Client: The site is mostly helical, with greasy side chains scattered among polar and charged ones. How does a nanobody cover the first kind while satisfying the second? My target is a DUF4168 domain-containing protein from Prevotellaceae: MKKIFLTMIALLCMTTAFAKNEAAAPEATNVAAYDLNININRLSDALNLTNDQKEAVENIYNMFNTEMSYATQYSSSEREIMVKRAIDTDVKHMSYVLNDEQMSKYMAILNATIKNRGIIK

The starting nanobody, numbered sequentially rather than by an antibody scheme, is: DVQLVESGGGLVQAGGSLRLSCAASGFTSSNSFMYWGRQAPGKGREWVSGILGDGGFAAYASSVKGRFTISRDNAKNTLYLQMNNLKPEDTALYYCVKVDVDGGDEGIILTIEQYWGQGTQVTVSS

Consultant: That is our first template, meaning the best design so far. Structures and outcomes here are all computed, with effects inferred by comparing modelled interfaces rather than measured.

Client: Take L52M with G104H. In CDR2, L52 rests on target M107 and N111; in CDR3, G104 grazes target T113. Does this compromise binding?

Consultant: No, it is predicted to match the template, which stays. M52 additionally reaches target I87 and L110, while H104 finds no lasting partner. Either hydrophobic side chain seems to suit position 52.

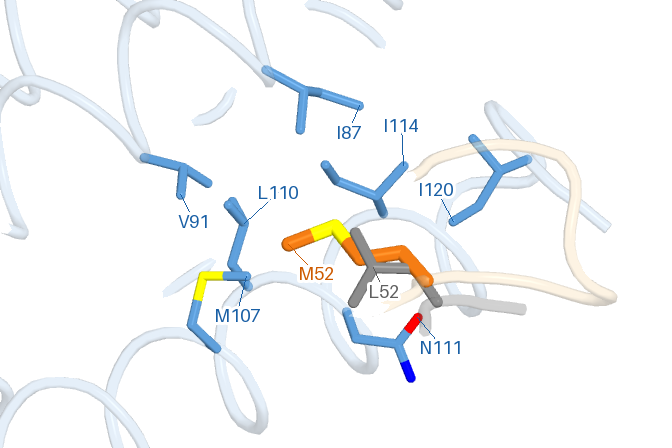
L52M near target I87, M107, L110 and N111, with the old side chain gray, the new one orange and target residues blue. Each close-up shows one of several predicted models, with close polar atoms joined by dashes; the discussion ignores those that don't recur across predictions.

Client: F33 in CDR1 covers target M107, A108 and N111, and F57 in CDR2 covers target K84, I87 and D88. With F33I and F57L, how would the binder fare?

Consultant: Likely far worse, with no reliable placement on the target. Losing two flat rings may remove too much packing, but their effects cannot be separated.

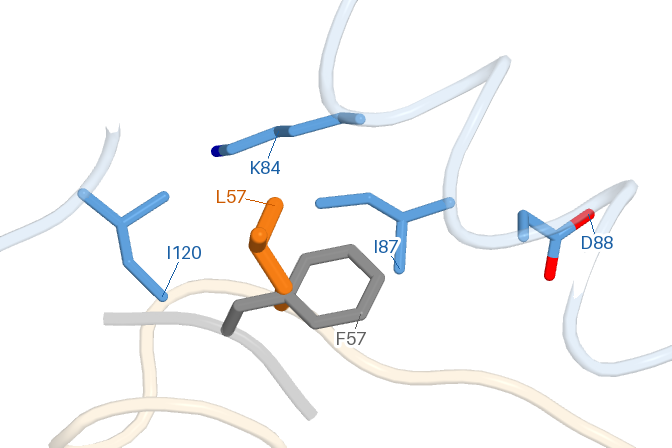
F57L beside target K84, I87 and D88.

Client: N31 in CDR1 only brushes target K115. Does N31L outperform the template when paired with F57I, replacing the ring on target K84, I87 and D88?

Consultant: No, they are predicted to perform alike, so neither edit is kept. L31 skims target N111, A112, K115 and N116, while I57 trades target D88 for I120. A ring at 57 appears dispensable.

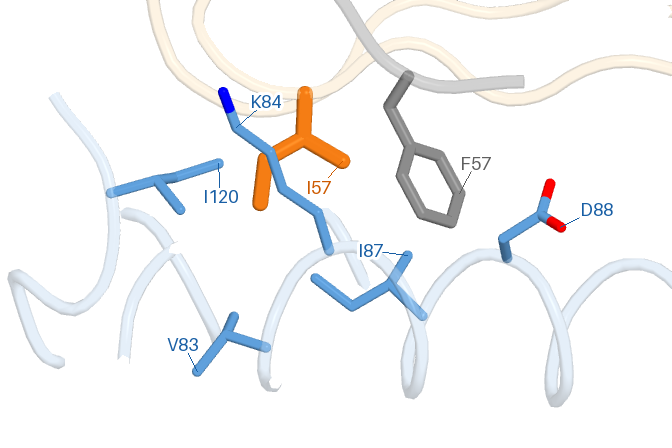
F57I among target K84, I87, D88 and I120.

Client: F33W enlarges the ring over target M107, A108 and N111, and A59G trims a CDR2 residue lightly touching target V91 and M107. Would they make the binder better?

Consultant: Probably not; it looks far worse, and no dependable pose emerges. Tryptophan may be too bulky against that helix, or glycine may loosen the binder's strand.

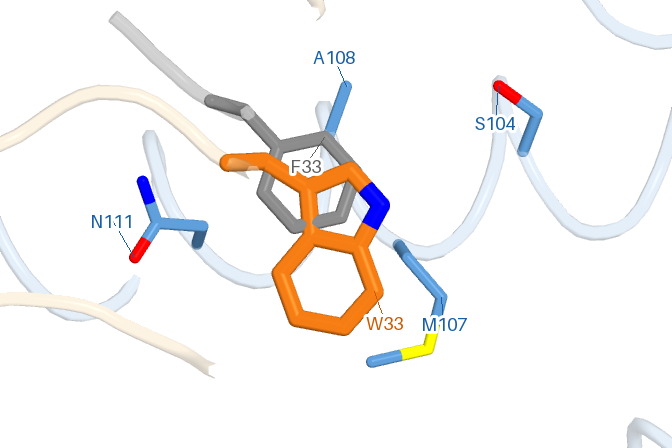
F33W against target S104, M107, A108 and N111.

Client: In CDR2, G53's backbone hydrogen-bonds to target N111, and A59 grazes target V91 and M107. Do G53Y and A59M compromise binding?

Consultant: Yes, predicted binding suffers, and the pose becomes uncertain. Both add bulk close to the target, so crowding is plausible, as is losing glycine's backbone freedom.

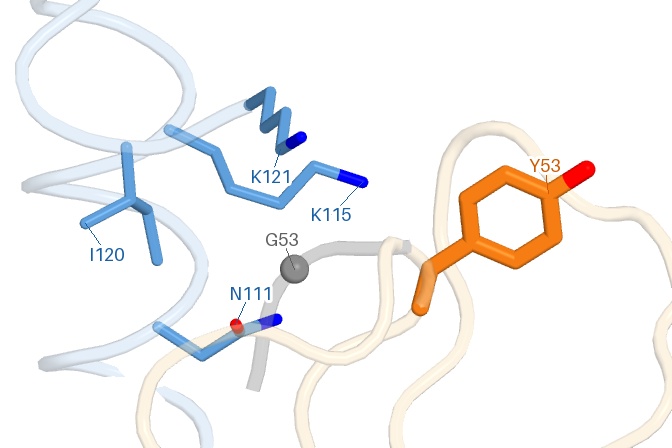
G53Y laid onto the earlier pose, near target N111, K115, I120 and K121.

Client: Suppose F57I, over target K84, I87 and D88, comes with V101F. That CDR3 valine sits on target A108 and I109. How would this mutant fare?

Consultant: Likely far worse, again without a trustworthy pose. F57I is tolerated alongside N31L, so suspicion falls on a ring overfilling the valine's space, though V101F is never tested alone.

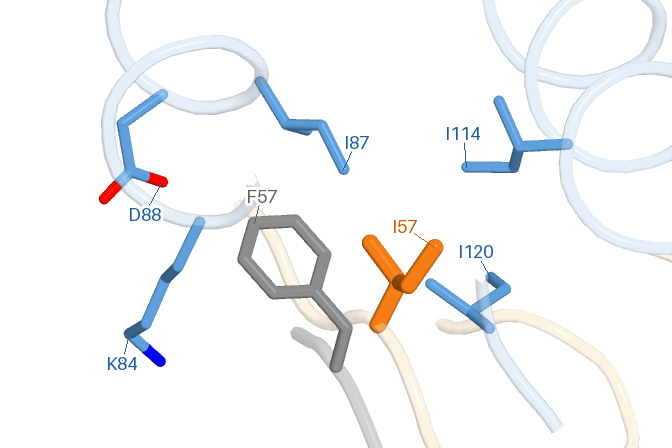
F57I laid onto the earlier pose, near target K84, I87 and D88.

Client: Neither S32 in CDR1 nor G103 in CDR3 touches the target consistently. Does a mutant with S32Y and G103L outperform the template?

Consultant: Yes, it is predicted to, and it becomes the template. L103 settles on target A112 and T113, plausibly covering unused surface, while Y32 grazes target N111. The pose also shifts: binder N31 gains a backbone hydrogen bond to target N111, binder F33 and W47 add packing, and binder Q114 loses its bond to target S104. Neither edit can take sole credit.

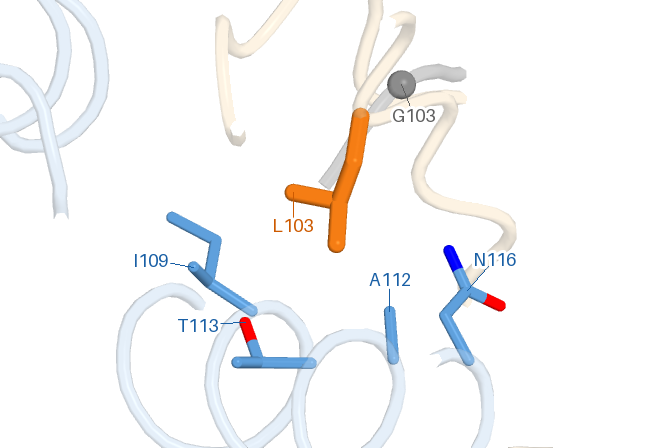
G103L beside target I109, A112, T113 and N116.

Client: Binder Y35, in CDR1, now only brushes target S104. Would Y35T make the binder better?

Consultant: Probably not; it looks worse. Threonine brushes the same serine, so direct contact explains little. Binder N31 loses its backbone bond to target N111, suggesting that the tyrosine supports the loop's position.

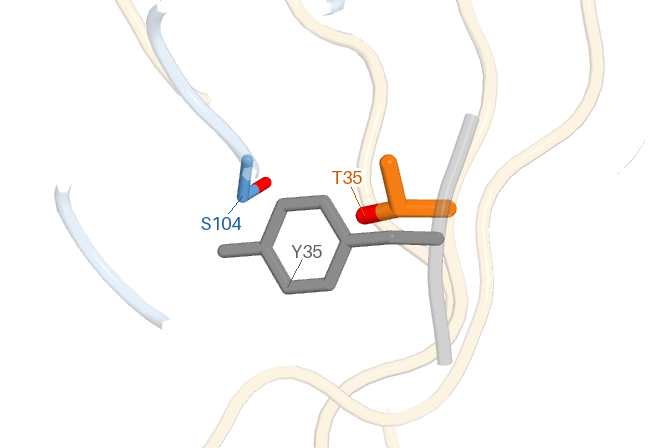
Y35T next to target S104.

Client: Binder F33 now lies across target S104, M107, A108 and N111. Does F33Y compromise binding?

Consultant: No, it is a large predicted improvement and is carried forward. Y33 keeps all that packing and adds a hydrogen bond to target S104, while binder A59 gains contact with target M103. The hydroxyl probably satisfies the serine without disturbing the ring's fit.

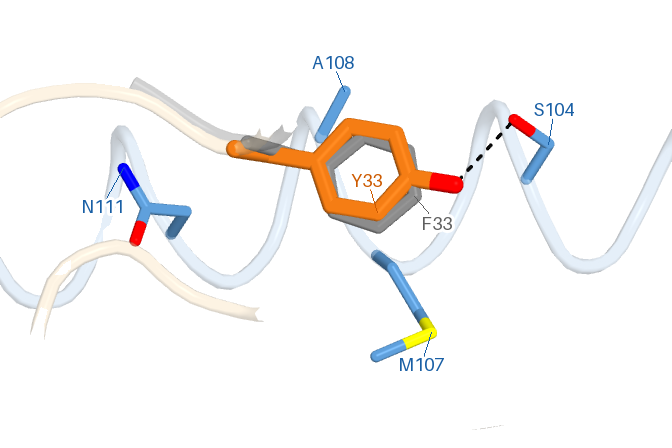
F33Y against target S104, M107, A108 and N111.

Client: Binder N31 hydrogen-bonds to target K115 and, through backbone, to N111. Binder F57 still covers target K84, I87 and D88. How would N31Y with F57Y fare?

Consultant: Likely on par, so the template stands. Y31 gives up the hydrogen bond to the lysine but still rests against it and keeps the backbone bond. Y57 touches the same residues as before, its hydroxyl apparently adding little.

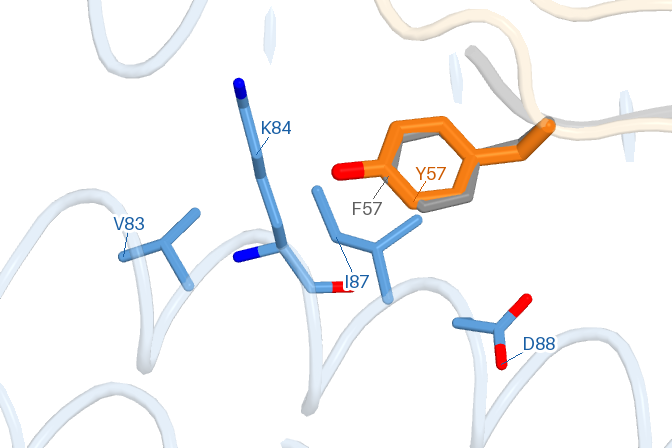
F57Y beside target K84, I87 and D88.

Client: Y33F removes the hydroxyl bonded to target S104, and I109V shortens a CDR3 residue touching target L43 and I109. Does that mutant outperform the template?

Consultant: No, it is expected to underperform by a wide margin. F33 retains its packing but loses the bond, and V109 swaps target L43 for A46. The valine may contribute, but this mirrors the gain from F33Y alone.

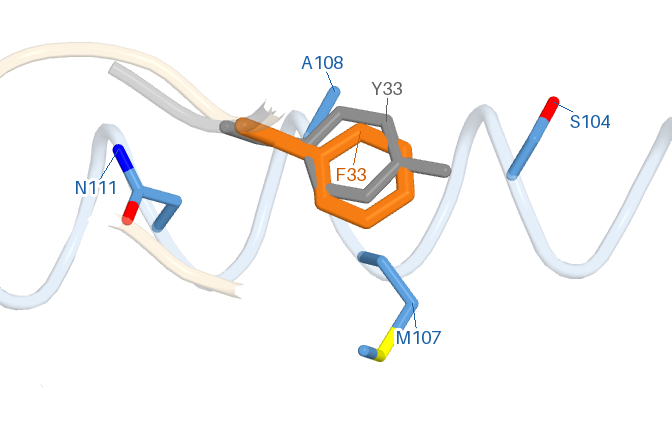
Y33F against target S104, M107, A108 and N111.

Client: What about I109P, at that same spot on target L43 and I109, with Q114E, a CDR3 position now lacking steady contact? Would they make the binder better?

Consultant: Probably, yes, and both enter the template. P109 touches only target I109, and E114 has no stable partner, so contacts don't explain the gain. Proline might stiffen the loop, or the added negative charge might suit nearby target lysines.

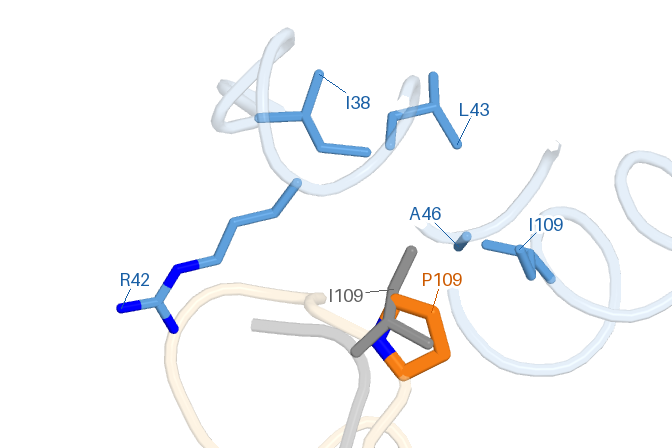
I109P near target R42, L43, A46 and I109.

Client: Binder I108, in CDR3, leans on target R42. Does I108D compromise binding?

Consultant: No, the prediction matches the template, which is retained. Binder D108, L103 and D105 make backbone hydrogen bonds with the arginine, but no salt bridge appears. Binder V101 replaces P109 against target I109. Gains and losses seem to cancel.

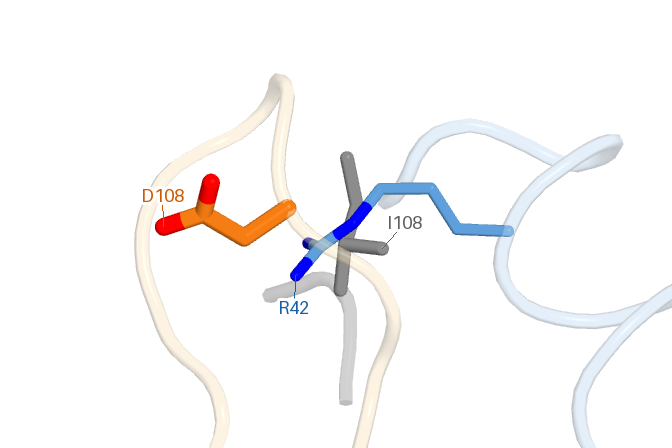
I108D beside target R42, with the old binder laid onto the new pose.

Client: Binder N31 bonds to target N111 and K115, and binder Y33 to target S104. Were the binder to carry N31F and Y33W, how would it fare?

Consultant: Likely far worse. The pose shifts, those hydrogen bonds vanish, and binder A59 and I108 lose their packing. W33 still covers target M107, A108 and N111 but leaves S104. Since position 31 accepts tyrosine in another mutant, tryptophan is the likelier cause, though not isolated.

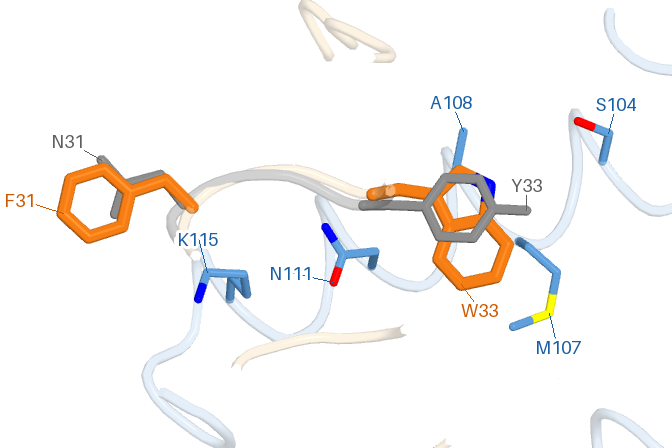
Y33W and N31F near target S104, M107, A108, N111 and K115, with the old binder laid onto the new pose.

Client: F57A removes the ring from target K84, I87 and D88, and G104D puts an acid at a binder position without steady contact. Does this mutant outperform the template?

Consultant: Yes, in the prediction, and it becomes the template. D104 forms a salt bridge with target R42, while A57 touches target D88 and V91. Binder E106 gains a hydrogen bond to target N39, and binder I108 reaches target L43, although binder I112 leaves target I109. Charge pairing may anchor CDR3, but the alanine could also contribute.

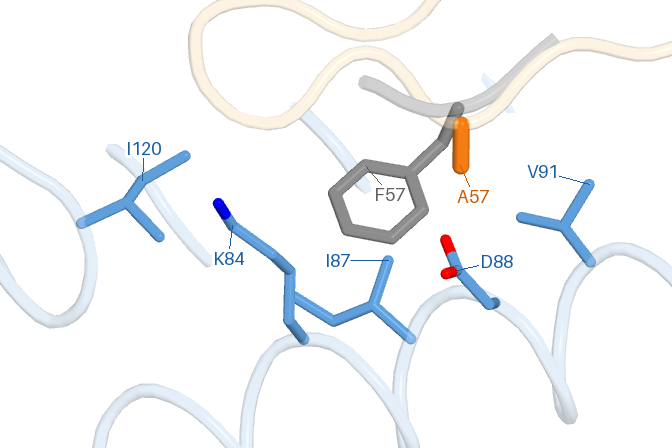
F57A near target K84, I87, D88 and V91.

Client: Binder G50, by CDR2, grazes target M107, and G107 in CDR3 grazes target I38 and I109. Would G50I with G107Q make the binder better?

Consultant: Probably not; it looks far worse. I50 presses on target S104 and M107, and Q107 touches target I38 and hydrogen-bonds to T113. Yet binder N31 and W47 lose their bonds to target N111 and S104 respectively, and Y33 stops packing on that serine. The added bulk may displace better contacts.

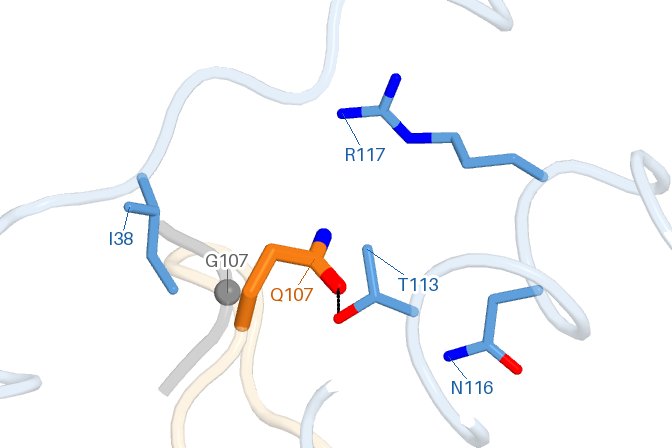
G107Q near target I38, T113, N116 and R117.

Client: Which design comes out best overall?

Consultant: The one carrying S32Y, F33Y, F57A, G103L, G104D, I109P and Q114E. It has a confidently modelled interface and is predicted to bind far better than the start: DVQLVESGGGLVQAGGSLRLSCAASGFTSSNYYMYWGRQAPGKGREWVSGILGDGGAAAYASSVKGRFTISRDNAKNTLYLQMNNLKPEDTALYYCVKVDVDLDDEGIPLTIEEYWGQGTQVTVSS

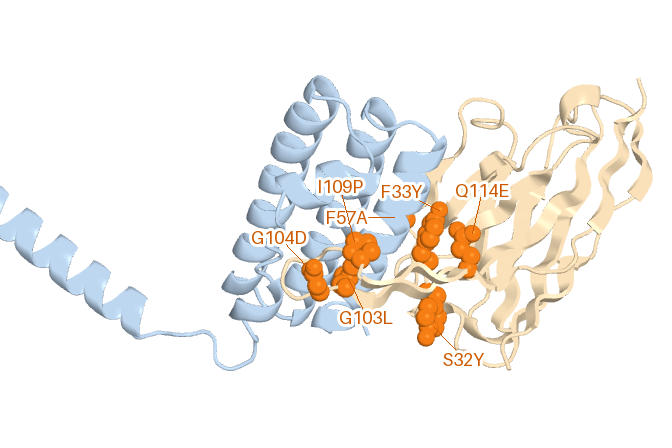
The final complex, target pale blue and binder pale orange, with side chains that differ from the start as orange spheres.

Client: So what does this target want from a binder?

Consultant: The predictions favor close coverage of the target helix bearing S104, M107, A108 and N111. The clearest preference is tyrosine at binder 33, supplying both a flat ring and a hydroxyl for the serine. Framework W47 also bonds to that serine, while N31 and G53 make backbone bonds to target N111. Aliphatic side chains at binder 52, 99, 101 and 103 cover the helix from M107 to T113.

At the target's N39 and R42, the favored arrangement has acids at binder 104 and 106, both pairing with the arginine, beside hydrophobic I108 and proline at 109. Binder positions 31 and 57 look comparatively forgiving.

The predictions argue against replacing Y33 or shrinking Y35 to threonine. They also warn against bulk at binder 50, 53, 59, 101 and 107, though that evidence comes only from paired edits. Extra contacts do not seem to help when the central hydrogen bonds are lost.